Student: The target is a bacterial aldehyde-activating protein: METEAQKTRTGSCLCSGVQFEGRLKDNHVEACHCSMCRKWSAGPVIATPLDFDSVKFKSDSSLAWYKSSEWAERGFCSQCGSNLFYRLQDPEAKLLICMVGALDDDSDLHMERHICVDGKPDYYEFADDTPRLTSEELFAESS

The starting nanobody, numbered sequentially, is: DVQLQASGGGSVQAGGSLRLSCVASQNISGMPYVGWYRQVPGSQRERVALIVIGVIIYAGSVEGRFTISRDNAKNSIYLQMNNLKPEDSAVYYCRALGTNDYWGQGTQVTVSS

This is the structural model for those sequences.
């Protein structure tokens, strides 16, 4: 018996030059409203982490990576421009975040929260009531 | 300009614990990348533990034994080091990275067998 968090999902870019499969860590997504995400995607990104060790590429011939900061890279299709992934450069991080619009079936996913809302302009709003965190709140950790 | 002050190092026997502290002179709550590195003389500085955009990353050699945390109200970054081993002996440096890259001066940890 599989839970929703254990389902293998498939995804691709617009031209299918990048095709992948994997499991999500859970069925929740988050929206990032930071200026870098908005510049990259012309809007907020909605994304969720993949279970790193479950990820397989059926095709990655057009998958390209852009080093967007000292710690992170953004994955996209070099043929069609689809924005697909965000990853940390540190190999021990084992963090690969998927832009959920690349998934073939995302109908059972739920918004969990919005992050970096201090970067959000006023011309759009999301209707859900999930938590909104500033970048400072996101980066904060109590001990 | 931000100045980082690392402290909490010292000498301890194998199996012991230490807690490192790094206090910033100004607010670091907006810095997406904080962490601890260590260096043995003659070697390159190596990553020990990071908090990057809320994601915690450990070097494999310390995972399960070390815990990184930050307390933005106190402008502080911590490293709790348990079950210390002689190979953990090094100078430990804290780092805060955003638009600018800030490093602490280091604190010596010496673990004897």
């Amino acid at each position: 018996m599989e839970t929703e968090a254990q389902k293998t999902r498939t995804g691709s870019c617009l031209c299918s030059g990048v095709q992948f499969e994997g499991r999500l860590k859970d069925n929740h997504v988050e929206a990032c409203h930071c200026s870098m995400c908005r510049k990259w995607s012309a809007g907020p990104v909605i994304a969720t982490p993949l279970d790193f060790d479950s990820v397989k590429f059926k095709s990655d011939s057009s998958l390209a990576w852009y080093k967007s900061s000292e710690w992170a890279e953004r994955g996209f299709c070099s043929q069609c421009g689809s924005n697909l992934f965000y990853r940390l450069q540190d190999p021990e991080a084992k963090l690969l975040i998927c832009m959920v619009g690349a998934l073939d079936d995302d109908s059972d996913l739920h918004m969990e929260r919005h992050i970096c809302v201090d970067g959000k302009p006023d011309y759009y709003e999301f209707a859900d009531d999930t938590p909104r965190l500033t970048s400072e709140e996101l980066f904060a950790e109590s001990s | 300009d931000v100045q980082l002050q690392a402290s909490g190092g010292g000498s301890v026997q194998a199996g012991g614990s230490l807690r490192l502290s790094c206090v910033a002179s100004q607010n670091i709550s907006g810095m997406p990348y904080v962490g601890w590195y260590r260096q043995v003389p003659g070697s390159q500085r190596e990553r020990v533990a990071l908090i990057v955009i809320g994601v915690i990353i450990y070097a494999g050699s310390v995972e399960g034994r070390f815990t990184i945390s930050r307390d933005n109200a106190k402008n502080s970054i911590y490293l709790q080091m348990n079950n210390l081993k002689p190979e953990d002996s090094a100078v430990y440096y804290c780092r805060a990275l955003g638009t600018n890259d800030y490093w602490g001066q280091g604190t010596q940890v010496t673990v004897s067998s």

Tutor: Every structure and every effect on binding here comes from computation, not experiment.

Student: The first trial is G30L/L97Y. In CDR1, G30 grazes the target's E136 and F139; in CDR3, L97 rests against its E70 and W71. Would this be expected to raise or lower binding?

Tutor: Lower it sharply, most likely. No reliable pose emerges. Both changes add bulk, so crowding is plausible, but neither can be blamed alone. The starting design remains the incumbent, our best so far.

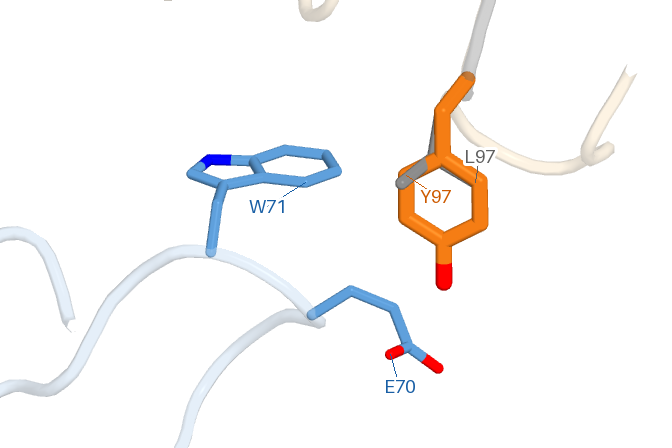
L97Y overlaid on the earlier pose near the target's E70 and W71, with the old side chain gray, the new orange and target residues blue. Each close-up shows one of several predicted models, with close polar atoms joined by dashes; the text counts only contacts that most of the models share.

Student: With Y33D/L97F, is binding tightened or loosened? Y33 in CDR1, like L97, lies against the target's W71.

Tutor: Greatly loosened, by the look of the prediction, which cannot place the binder dependably. Aspartate is a poor partner for a tryptophan ring, and phenylalanine may not fit leucine's space. Either could be responsible.

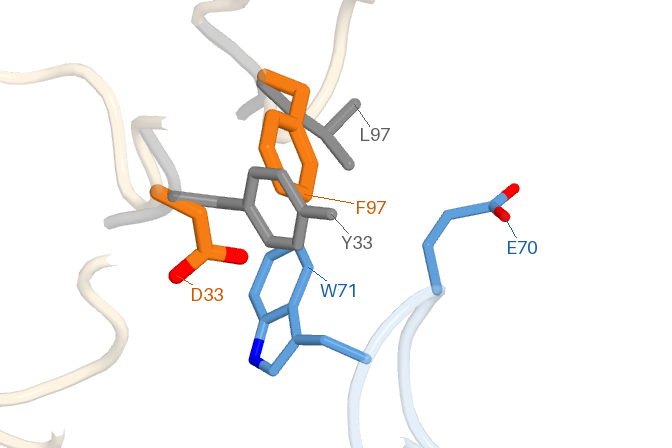
Y33D/L97F overlaid on the earlier pose, with the target's E70 and W71.

Student: Is S29N/A59K bad news for binding? S29 in CDR1 hydrogen-bonds to and packs against the target's E136, while A59 in CDR2 just brushes its E92.

Tutor: No, good news: predicted binding rises, and this becomes the incumbent. N29 keeps the packing without the hydrogen bond, and K59 hardly reaches E92. Lysine may suit the acidic surroundings, but the contacts don't explain the gain.

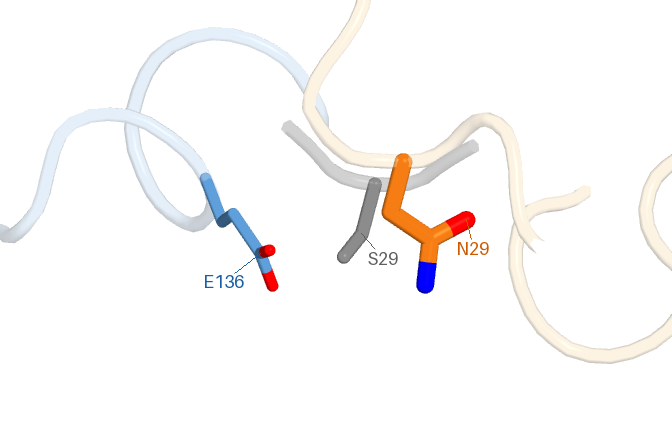
S29N beside the target's E136.

Student: I53 in CDR2 nestles against the target's Y86, L88 and F139. Does I53W show enhanced affinity over the incumbent?

Tutor: No, predicted affinity is much diminished, with no trustworthy pose. The site is hydrophobic, but tryptophan is probably too large for it.

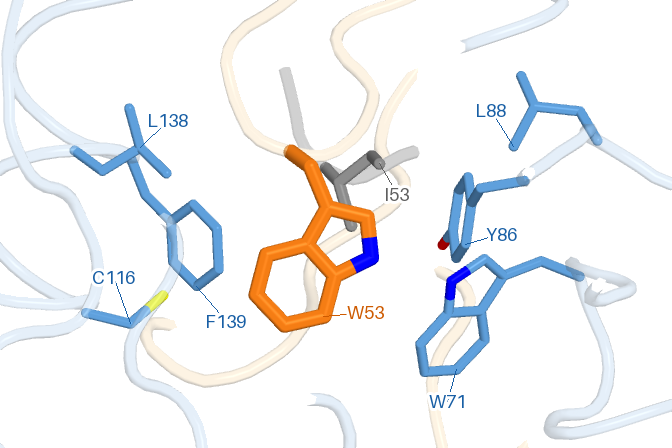
I53W among the target's W71, Y86, L88, L138 and F139.

Student: G54 in CDR2 makes a backbone-to-backbone hydrogen bond with the target's S143. Would G54N raise or lower binding?

Tutor: Raise it, the prediction suggests, so it joins the incumbent. N54 packs against the target's L138 and hydrogen-bonds to E141. The binder's I53 trades Y86 and L88 for L138, and its framework R70 gains a backbone hydrogen bond with S143. An amide side chain apparently grips the target's C-terminal stretch as glycine cannot.

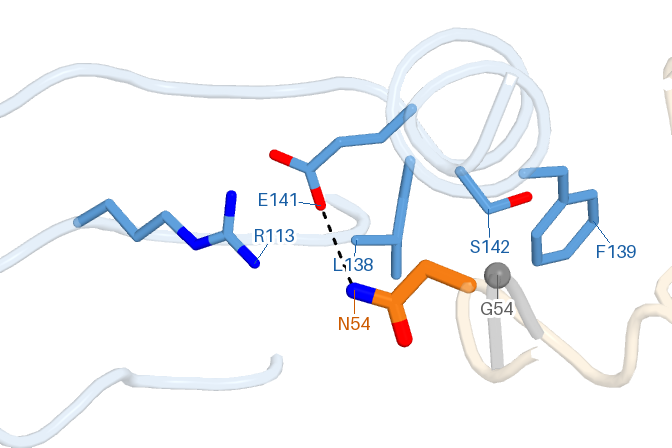
G54N with the target's R113, L138, F139, E141 and S142.

Student: V55 in CDR2 leans on the target's L88. With V55T, is binding tightened or loosened?

Tutor: Seemingly neither, in the model, so valine stays. Threonine still meets L88, presumably because it has nearly the same branched shape.

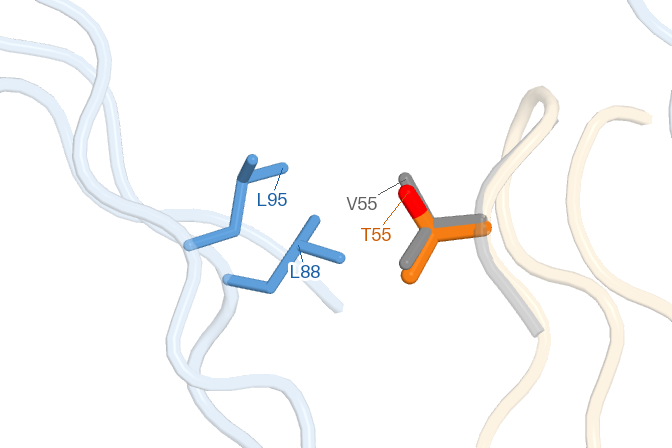
V55T near the target's L88 and L95.

Student: Is G30Y/I57K bad news? G30 skims the target's E136 and F139, and I57 in CDR2 lies along its D90, E92 and A93.

Tutor: Yes, predicted binding suffers badly, and no convincing pose remains. Lysine looks suited to those acids, but it gives up isoleucine's branched packing. Tyrosine may also be too big for glycine's place. The trial cannot separate the two.

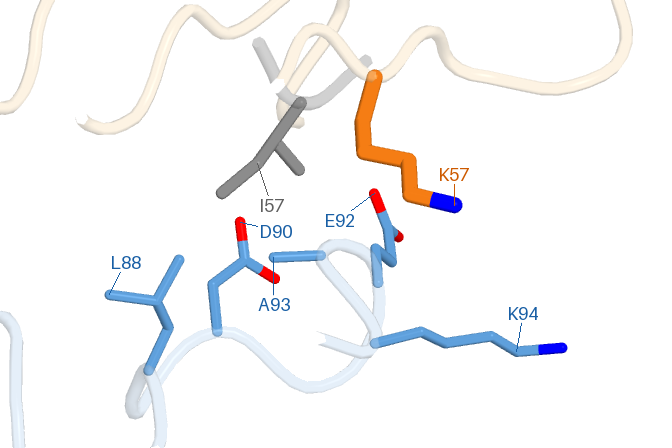
I57K with the target's L88, D90, E92, A93 and K94.

Student: P32 in CDR1 contacts the target's W71 and F139. Does P32M enhance affinity?

Tutor: No, computed affinity falls steeply, and the binder has no assured placement. Proline likely both shapes the loop and fits compactly against the rings, which a long, flexible methionine would struggle to do.

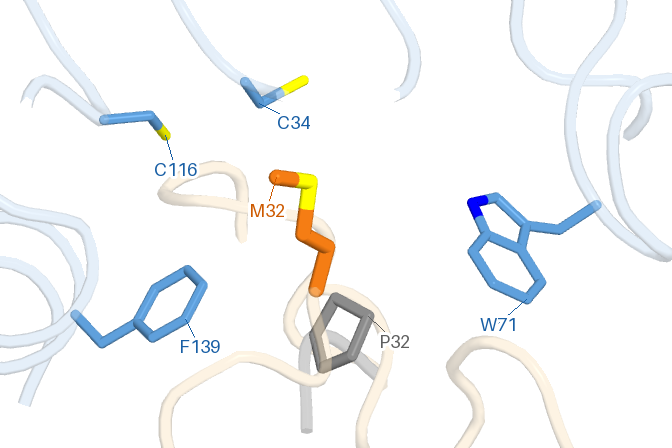
P32M near the target's W71 and F139.

Student: Would N29S/I57V raise or lower binding? N29 sits against the target's E136, and I57 against its D90, E92 and A93.

Tutor: Neither; predicted binding is about the same, so the incumbent stands. S29 regains its hydrogen bond to E136, while V57 keeps E92 and A93 but loses D90. Both changes may be harmless, or their effects may cancel.

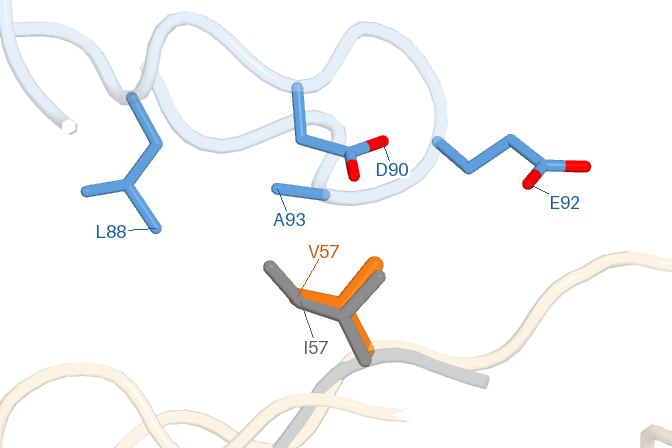
I57V with the target's L88, D90, E92 and A93.

Student: With I56V/L97F, is binding tightened or loosened? I56 in CDR2 touches the target's S142, and L97 its E70 and W71.

Tutor: Much loosened, going by the model, which settles on no credible pose. All three variants with an aromatic residue at 97 fare this way. That suggests limited room, though each carries a second change.

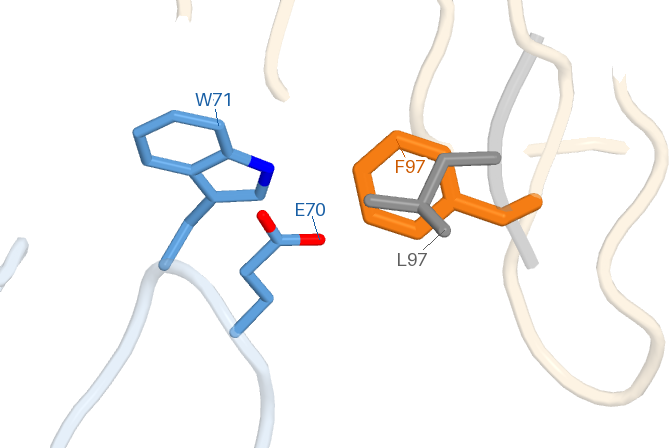
L97F beside the target's E70 and W71.

Student: Is I56L/Y58F bad news? I56 meets the target's S142, and Y58, also in CDR2, only grazes its E92.

Tutor: No, modelled binding improves, and both changes enter the incumbent. L56 and F58 keep those same contacts. Elsewhere, the binder's N54 gains a backbone hydrogen bond with S142, its framework S69 reaches S143, and its R70 meets A140. The loop may settle better against the target's tail, though which change helps is unclear.

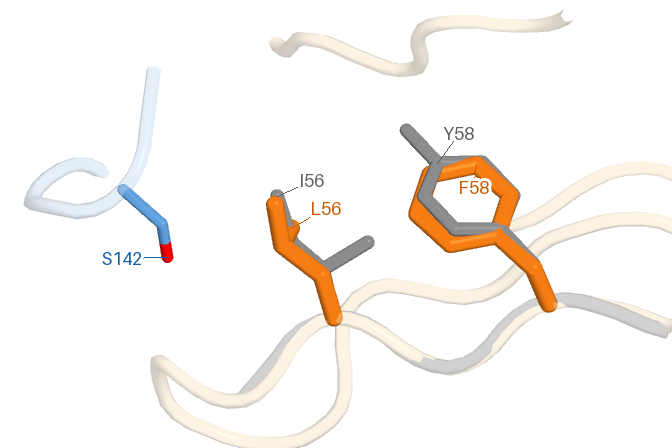
I56L/Y58F with the target's S142.

Student: V52 in CDR2 packs against the target's W71 and L88. Does V52S enhance affinity?

Tutor: No, expected affinity is greatly diminished, and the pose becomes unreliable. Small, polar serine probably leaves those greasy side chains poorly covered.

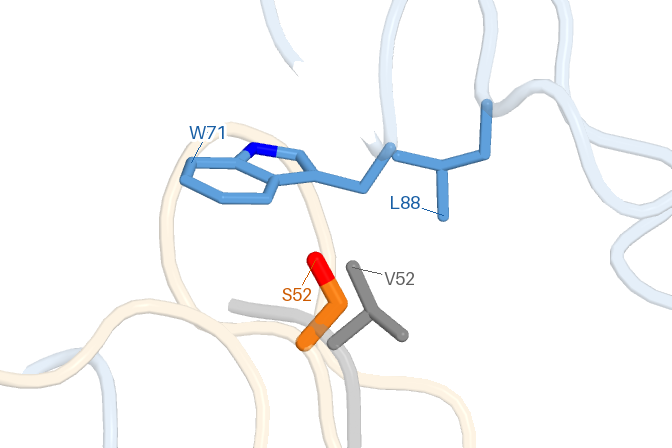
V52S overlaid on the earlier pose, with the target's W71 and L88.

Student: N54 touches the target's L138 and hydrogen-bonds with its E141 and S142. Would N54P raise or lower binding?

Tutor: Lower it severely, most likely; no dependable complex is predicted. Proline has neither a side-chain amide nor a backbone NH, and its ring may distort a turn that accepts glycine or asparagine.

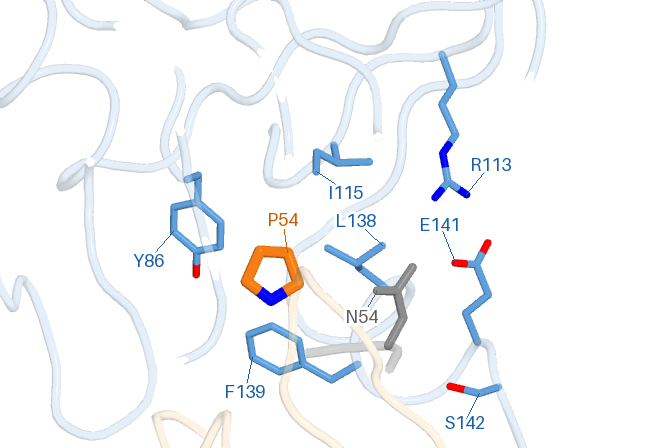
N54P overlaid on the earlier pose, with the target's L138, F139, E141 and S142.

Student: N29 rests on the target's E136. With N29Q, is binding tightened or loosened?

Tutor: Loosened, by the look of the model. Q29 still meets E136, but the binder's N54 loses its bond with S142, S69 leaves S143, and R70 leaves F139. Being longer than serine or asparagine, glutamine may nudge the target's tail away.

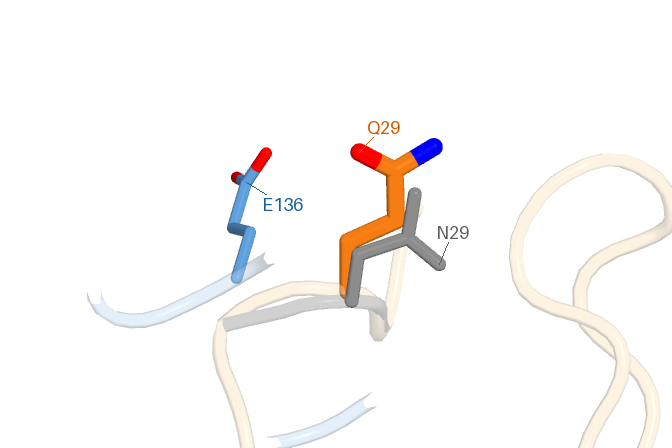
N29Q beside the target's E136.

Student: Is M31L/L50R bad news? M31 in CDR1 barely reaches the target's F139, and L50 in CDR2 just skims its D90.

Tutor: Yes, predicted binding suffers greatly. L31 remains marginal, while R50 forms salt bridges with the target's D90 and E92. Yet the binder loses its N54–S142, S69–S143 and R70–A140 contacts. The bridges may not repay that loosened grip on the tail, though either change could cause it.

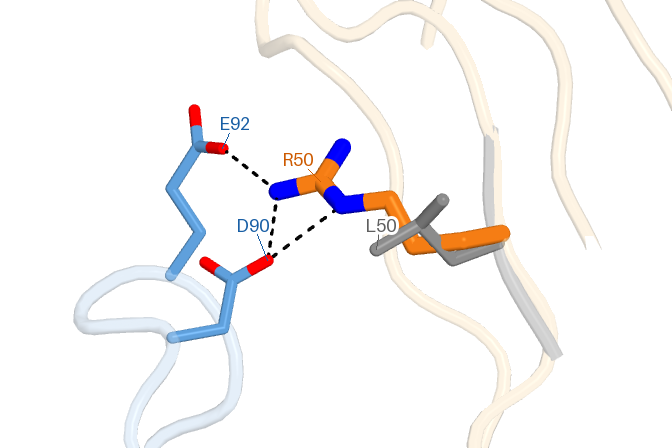
L50R with the target's D90 and E92.

Student: Which design is best overall?

Tutor: The incumbent carrying S29N/G54N/I56L/Y58F/A59K. It is predicted to bind far better than the start, with a confidently modelled interface. Its sequence is: DVQLQASGGGSVQAGGSLRLSCVASQNINGMPYVGWYRQVPGSQRERVALIVINVLIFKGSVEGRFTISRDNAKNSIYLQMNNLKPEDSAVYYCRALGTNDYWGQGTQVTVSS

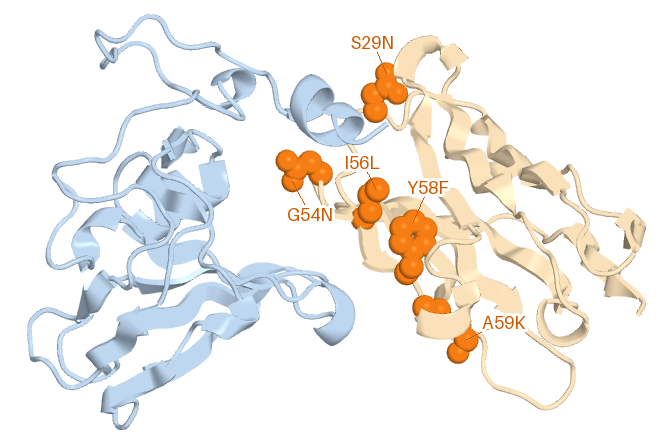
The whole final complex, with the target pale blue, the binder pale orange and side chains that differ from the start as orange spheres.

Student: What does this target want from a binder?

Tutor: The predictions favor snug hydrophobic side chains against the target's W71, L88, L138 and F139. The binder supplies P32, V52 and I53, supported by Y33, L97 and valine or threonine at 55. Along the target's tail, they favor hydrogen-bonding N54, the L56/F58 pair, framework S69 and R70, and a short polar residue at 29. The target's acidic D90–E92 loop is met by the binder's R47 salt bridge and a branched hydrophobic residue at 57.

They disfavor methionine at 32, serine at 52, tryptophan at 53, proline at 54 and glutamine at 29. Bulk at 30, aromatics at 97, aspartate at 33 and positive charges at 50 or 57 are also suspect, though seen only alongside other changes. New salt bridges do not guarantee better predicted binding, especially when contacts with the tail are lost.